The starting design is a 93-residue minibinder that lies against a largely helical surface of its target, a TetR family transcriptional regulator from Sphingomonadaceae.

Target: MLDLAAAMFAKDGYHGTSIRGLAERAGINAASLYHYFPSKQAALFEVCLAGAEQSAIRIERVMATHGAMPTRLSAILEGHVQDLEVYSDYRHVYFEQRSNLSPEQLALIDAVSRRVRSELVALFEQGAAAGELHPDLTPRQATLTFVATLRALTQFYVEGPPRDYASIADGLTRVMLRGLSSCIG

Starting binder: GEEEEERERRDRELAKELEEIEREIDEMLERKDITPEEVKNIYRRILRILNSANSLDLVIRVIDAFLKLFEVIEKLPEDQREEVYEYMLDTNM

Predicted structure:
């Protein structure tokens, strides 16, 4: 049900999607849809939250492994690209339809994003202590740059024609590692 | 096709906007009177281009501009640097 809602919001937008239309696509009546979503607005929130949580799960899994900072960054980028095949509709909906969420709902989703950024700051703090971070960058600067790269990859996948995204991600990974890592090491 | 041509046209427009931003950053690197609001304005414009870019070359240039902006931020007094970084670390536009 959630995947179908994400696909419809991604295709038709929030205002262009109706509960009746969603129920029709799911092959159930509107009253039965209430067991999944109490409203269209609630469905939008669940799609957006699920997208944010999936992103957090990927990064938290990588952070739970042992490894040097550059290896972890590569794993996060590679996993992000792999996840886009499944979760691109969820991410697209968040970026395009978030203005239709309440301030309270946005705050809950923002809390997930802040958790992810704290994990990345910690990663870059550990890298700096190990001499793995480029000496001209602080952990906060590295975090901001890396998040921008993940966002760009998402936009390429969602908005662009079919491409060799593995090649694009590999190219961005090499540029990021050169820019963020100590190149002496 | 027509969609590909539109994306290419949009990227050319974004590249021109990025060239202006790159010049503004270079000018800010030479000034001593930079304000946090000027830096935040540049940051928002960089993010907008990043979120719309359709080519790897453009994204790499955006990241380079981002790295240059950090040099500008580091010229600010400490309290203003913290203000700008806190703004940037918040999930925003």
């Amino acid at each position: 049900m959630l995947d179908l809602a994400a696909a419809m919001f991604a295709k038709d937008g929030y205002h262009g999607t109706s509960i009746r239309g969603l129920a029709e696509r799911a092959g159930i009546n509107a009253a039965s849809l209430y067991h999944y979503f109490p409203s269209k607005q609630a469905a939008l929130f669940e799609v957006c939250l699920a997208g944010a949580e999936q992103s957090a799960i990927r990064i938290e899994r990588v952070m739970a492994t042992h490894g040097a900072m550059p290896t972890r960054l590569s794993a996060i980028l590679e996993g992000h690209v792999q996840d886009l095949e499944v979760y691109s509709d969820y991410r697209h909906v968040y970026f395009e339809q978030r203005s239709n969420l309440s301030p309270e709902q946005l705050a809950l989703i923002d809390a997930v994003s802040r958790r992810v950024r704290s994990e990345l700051v910690a990663l870059f703090e550990q890298g700096a202590a190990a001499g793995e971070l480029h000496p001209d960058l602080t952990p906060r600067q590295a975090t901001l740059t890396f998040v921008a790269t993940l966002r760009a990859l998402t936009q390429f996948y969602v908005e662009g024609p079919p491409r060799d995204y593995a090649s694009i991600a590999d190219g961005l990974t090499r540029v990021m590692l050169r820019g963020l890592s100590s190149c002496i090491g | 096709g027509e969609e590909e041509e539109e994306r290419e046209r949009r990227d050319r427009e974004l590249a021109k906007e990025l060239e202006e931003i790159e010049r503004e950053i270079d000018e800010m690197l030479e000034r001593k009177d930079i304000t946090p609001e000027e830096v935040k304005n540049i940051y928002r414009r960089i993010l907008r281009i990043l979120n719309s870019a359709n080519s790897l070359d453009l994204v790499i240039r955006v990241i380079d501009a981002f790295l240059k902006l950090f040099e500008v931020i580091e010229k600010l007094p400490e309290d203003q640097r913290e203000e700008v970084y806190e703004y940037m670390l918040d999930t925003n536009m």

Below, positions up to 93 are the binder's and higher numbers are the target's. Binder helix 2 rests L50 on target A148 and A152. Helix 3 runs from L56, beside target L172, to F66 and F70, which join Y85, M88 and L89 of helix 4 around target L144.

All structures and outcomes here are computed, not measured. Each mutant is built on and compared with the best design so far, called the reference.

Does F70I with Y85S loosen the binder's hold on the target?

Result: Yes, the predicted hold is far weaker. Both original rings lie against target Q141 and L144, and Y85 hydrogen-bonds to Q141. Smaller side chains probably leave this patch uncovered, though the mutant cannot be placed reliably.

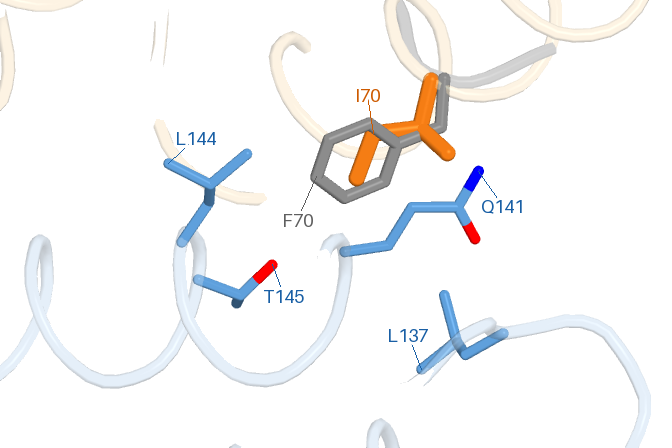
F70I, overlaid on the earlier pose, with the old side chain gray, the new one orange and target residues, including Q141 and L144, blue. Here and below, any dashes link polar atoms that lie close in one sampled model; the description keeps to bonds found in a majority of the models.

Is the L56V, L89Y mutant a stronger binder?

Result: Yes, it is predicted to be much stronger, and becomes the reference. V56 trades target L172 for I168. Y89 keeps R140 and L144 and also reaches R117, while binder residues 91 to 93 gain contacts. A broad ring plausibly suits these long arginine side chains, but neither swap is tested alone.

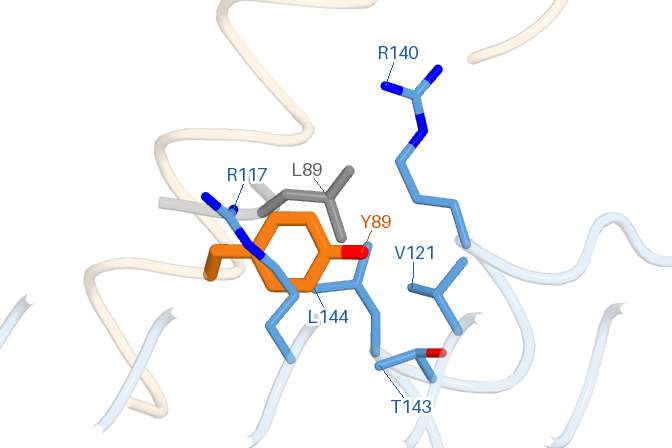
L89Y among target R117, R140 and L144.

Does N51D with S52N tend to improve or spoil binding?

Result: It improves predicted binding, and both swaps are carried forward. In helix 2, D51 stays against target Q155 and adds a salt bridge to R151, while position 52 has no lasting contact before or after. The charge pair may explain the gain, as may new hydrogen bonds from binder N92.

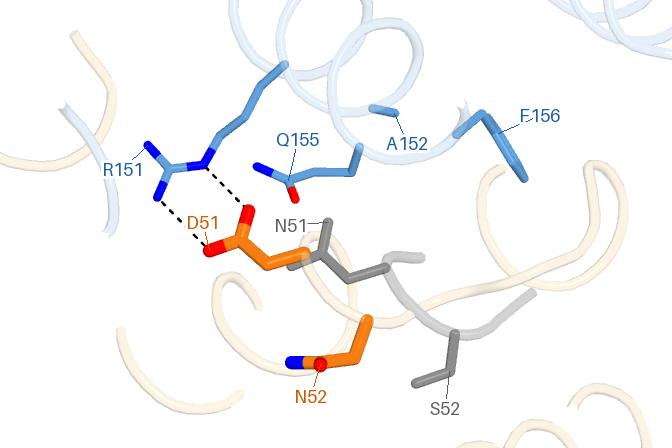
N51D and S52N, with target R151 and Q155.

Does Y85E with T91N reduce the hold?

Result: Yes, the modelled hold drops sharply. E85 forms a salt bridge with target R140 but gives up Q141 and L144, and binder E82 loses its own bridge to R140. Position 91 keeps its backbone hydrogen bond to target R151, so the missing tyrosine is the likelier cause.

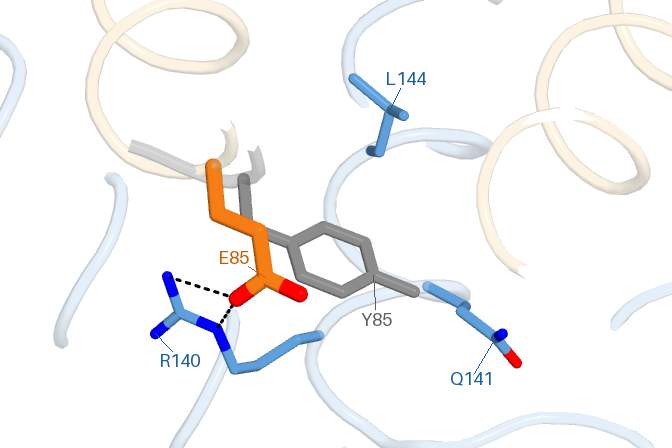
Y85E beside target R140, Q141 and L144.

Do D51S and M88F make a stronger binder?

Result: No, a far weaker one is predicted. S51 still touches target Q155 but has no charge to pair with R151. F88 meets target L144 as methionine does, yet neighbouring Y89 and N92 lose some contacts. The lost charge and the added bulk could both contribute.

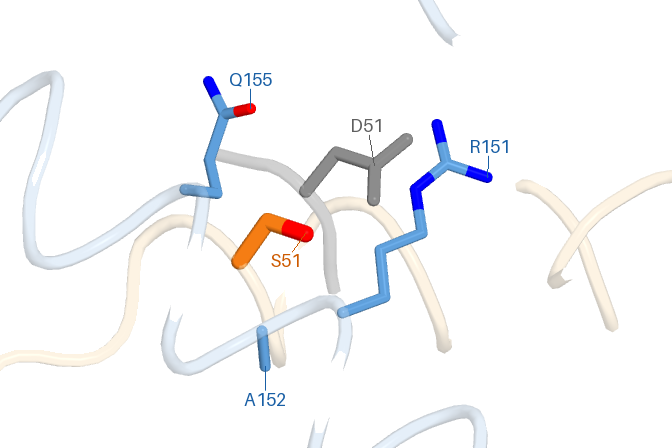
D51S near target R151 and Q155.

Do L50Q and D51E help or harm binding?

Result: They harm predicted binding. E51 preserves the salt bridge to target R151. Q50 gains a backbone hydrogen bond to Q155 but leaves A148 and A152, a small nonpolar patch that probably suits leucine better than an amide.

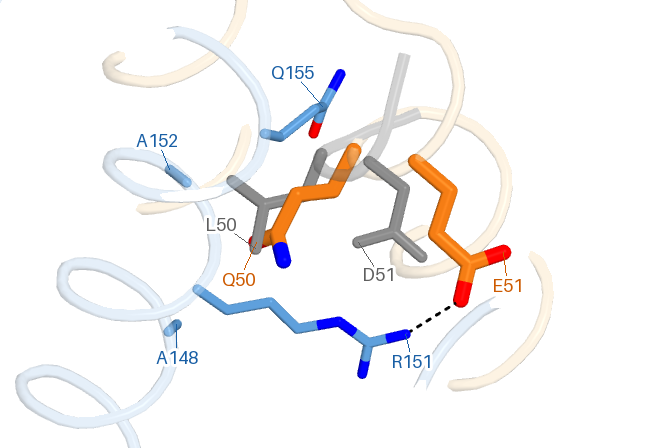
L50Q and D51E with target A148, R151, A152 and Q155.

Does F66R with Y85L weaken the grip?

Result: Yes, the computed grip is much weaker. The mutant has no dependable placement, so its contacts are unknown. A charge where F66 meets target L144 and T145 may be costly, and leucine cannot supply Y85's hydrogen bond to Q141.

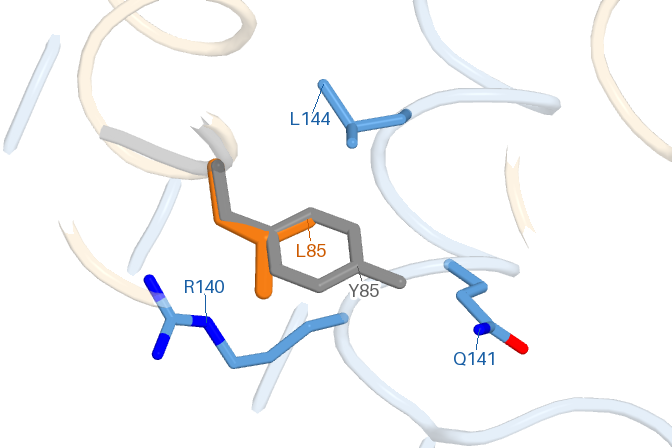
Y85L with target R140, Q141 and L144.

Is the D51E, I63V mutant a stronger binder?

Result: No, it is expected to be far weaker. E51 retains both the bridge to target R151 and the contact with Q155. In helix 3, I63 rests on target M176, which the shorter valine only grazes. Lost nonpolar contact is a plausible cause, though the longer acid may share the blame.

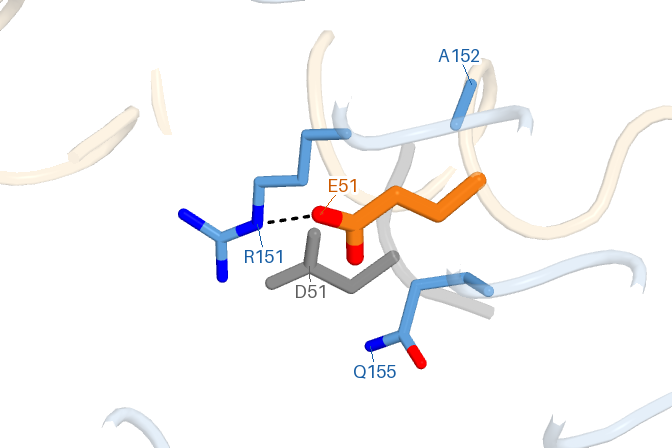
D51E beside target R151 and Q155.

Does K32P with F66L tend to improve or spoil binding?

Result: Seemingly neither; predicted binding is about the same, and the reference stays. Loop position 32 has no lasting target contact in either form. L66 only brushes target L144, T145 and A148, suggesting that a smaller nonpolar side chain can suffice here.

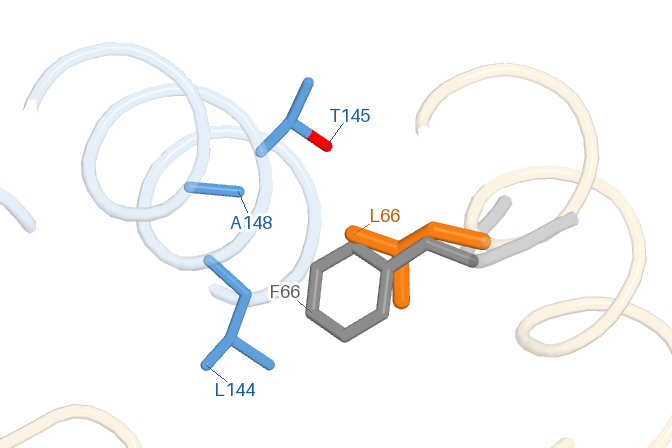
F66L near target L144, T145 and A148.

Do Y85F and M93Q loosen the hold?

Result: Yes, the predicted hold is greatly reduced. F85 keeps the ring contacts but lacks the hydroxyl that bonds to target Q141. At the binder's tip, M93 nestles among target S113, V116, R117 and V147, whereas polar Q93 makes only glancing contacts. Either loss could matter.

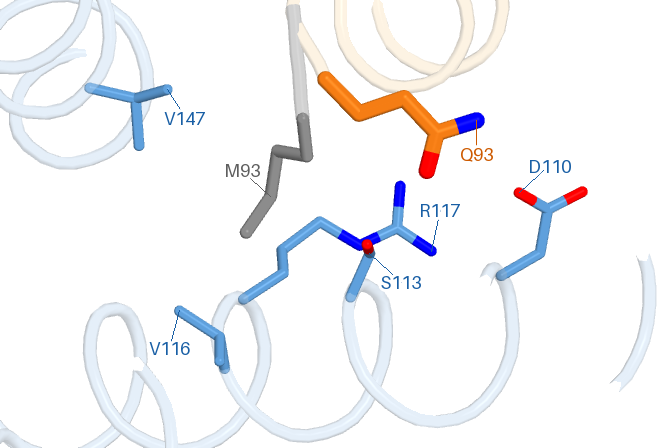
M93Q among target S113, V116, R117 and V147.

Do A53G and Y85K make a stronger binder?

Result: No, the computed binding is far weaker, and no trustworthy arrangement emerges. Loop residue A53 only skims target F156 in the reference. Lysine at 85 removes the ring and would bring positive charge near target R140, which seems the greater liability.

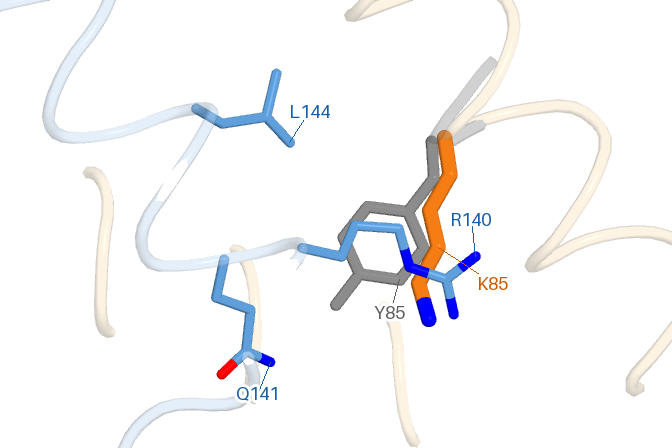
Y85K, overlaid on the earlier pose, with target R140, Q141 and L144.

Does F66V with E86K help or harm binding?

Result: It greatly harms modelled binding. V66 falls out of contact with target L144 and T145, perhaps being too short where leucine still reaches. In helix 4, K86 loses glutamate's salt bridge to target R117, and its positive charge may be repelled there.

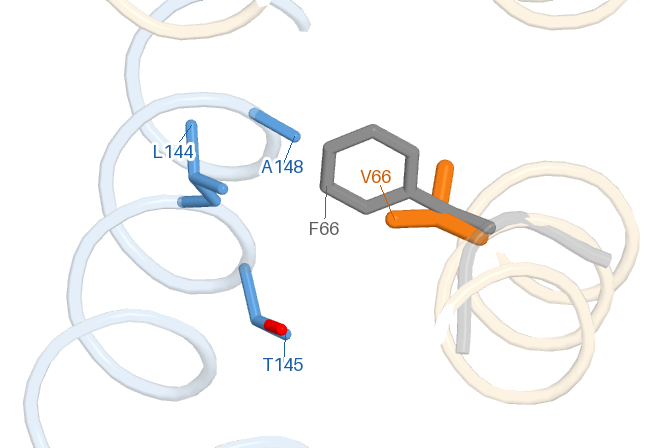
F66V near target L144, T145 and A148.

Do A53D and E86D reduce the hold?

Result: Yes, the predicted hold is reduced. D53 gains a salt bridge to target R163, though it also lies against negatively charged E159. D86 loses the bridge to target R117, probably because it is one carbon shorter than glutamate.

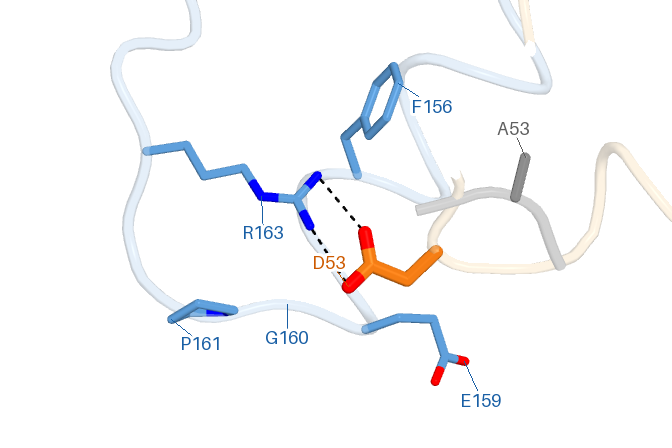
A53D, with the old binder overlaid on the new pose, near target F156, E159 and R163.

Is the E74D, M88L mutant a stronger binder?

Result: No, it is predicted to bind about as well, and the reference stays. D74 gains a hydrogen bond to target Q141, with no evident net benefit. L88 rests on target L144 as methionine does, so either nonpolar side chain seems to serve.

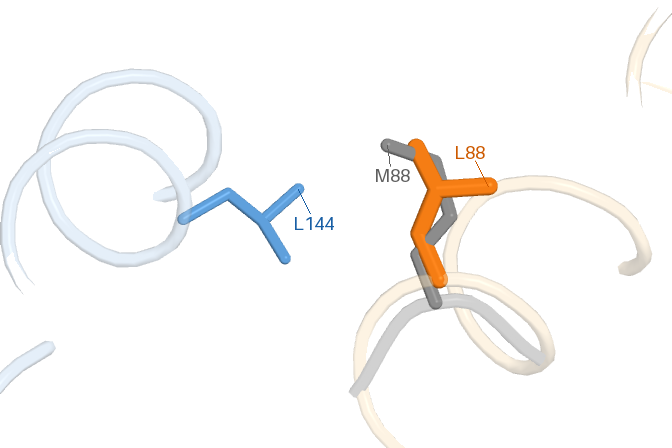
M88L beside target L144.

Does R81A with N92L tend to improve or spoil binding?

Result: It improves computed binding, and this mutant becomes the reference. Near the end of helix 4, L92 gives up asparagine's hydrogen bond to the backbone of target L144 but lies against L144, V147 and A148, keeping its backbone bond to R151. That nonpolar patch plausibly prefers leucine. Position 81 has no lasting contact either way, though removing its positive charge may also help near target R140.

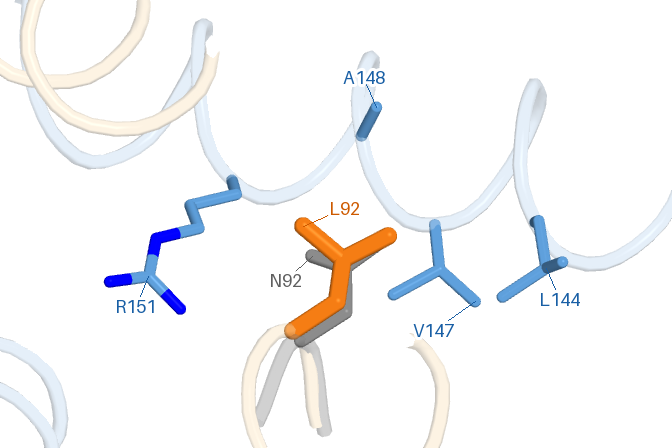
N92L among target L144, V147, A148 and R151.

Do I60Q and F70N weaken the grip?

Result: Yes, the modelled grip is weaker. Q60 still meets target V175, now with a polar side chain. N70 keeps target Q141 but loses L144, and binder Y85 loses its contact and hydrogen bond with Q141. The F70 ring may both cover L144 and steady the tyrosine.

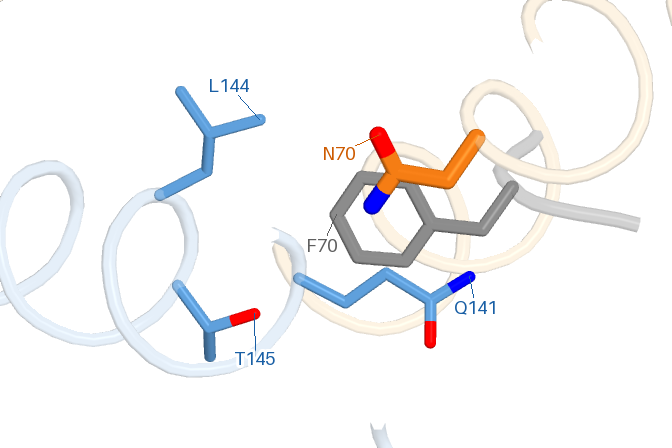
F70N with target Q141, L144 and T145.

Do E82Y and M93Q make a stronger binder?

Result: No, a weaker one is predicted. Y82 leans on target R140 but cannot form glutamate's salt bridge. Q93 moves to target S113, giving up V116, R117, V147 and a backbone hydrogen bond to Y94. Both mutants with Q93 fare worse, which suggests a preference for a nonpolar tip, though neither isolates it.

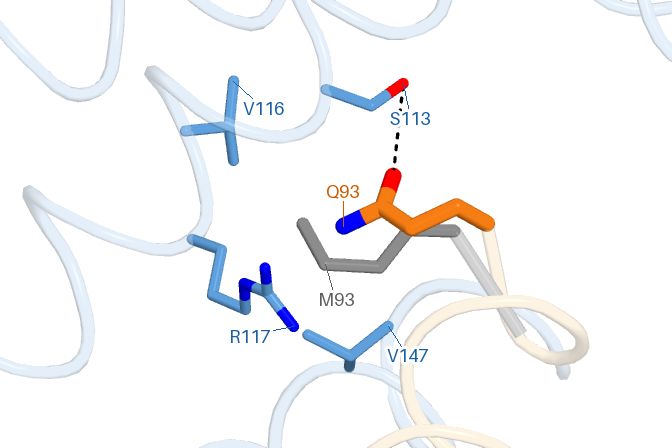
M93Q with target S113, V116, R117 and V147.

Does F70K with Y85H help or harm binding?

Result: It severely harms predicted binding. K70 stays against target Q141 and hydrogen-bonds to the backbone of D136, but leaves L144. H85 only grazes R140 and L144 and loses the bond to Q141. The new polar contact apparently cannot make up for the two large rings.

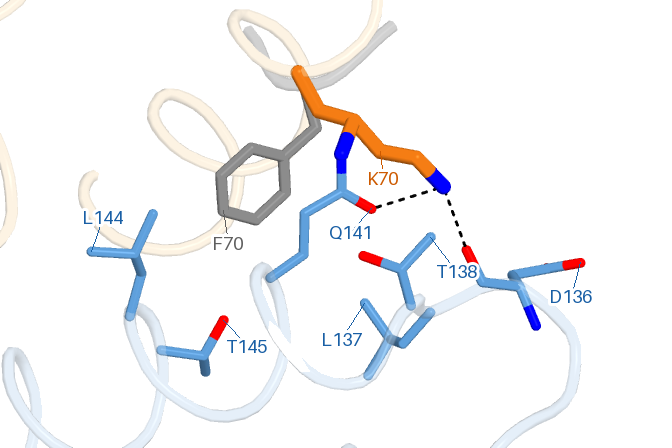
F70K near target D136, Q141 and L144.

The best design overall carries N51D, S52N, L56V, R81A, L89Y and N92L. It is predicted to bind far better than the start, and its interface is modelled with confidence.

Final binder: GEEEEERERRDRELAKELEEIEREIDEMLERKDITPEEVKNIYRRILRILDNANSVDLVIRVIDAFLKLFEVIEKLPEDQAEEVYEYMYDTLM

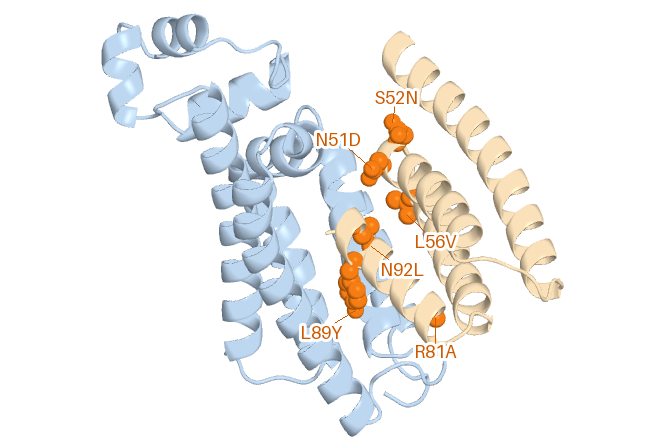
The final complex, with the target pale blue, the binder pale orange and side chains that differ from the start as orange spheres.

Because the swaps come in pairs, the preference at each position is an inference. The predictions favor a nonpolar cluster around target L144: aromatic rings at binder positions 70, 85 and 89, methionine or leucine at 88, phenylalanine or leucine at 66, and leucine at 92. Position 85 appears to need tyrosine, which also hydrogen-bonds to target Q141; every mutant that replaces it fares far worse. Binder L50, V56, V59, I60, I63 and M93 extend the nonpolar contact.

Around this core, the predictions favor acids of the right length facing the target's arginines: D51 with R151, E82 with R140 and E86 with R117. They argue against removing those acids or shortening E86, against trimming 63 or 66 to valine, and against polar or charged side chains at the nonpolar positions, even when these add a hydrogen bond or salt bridge.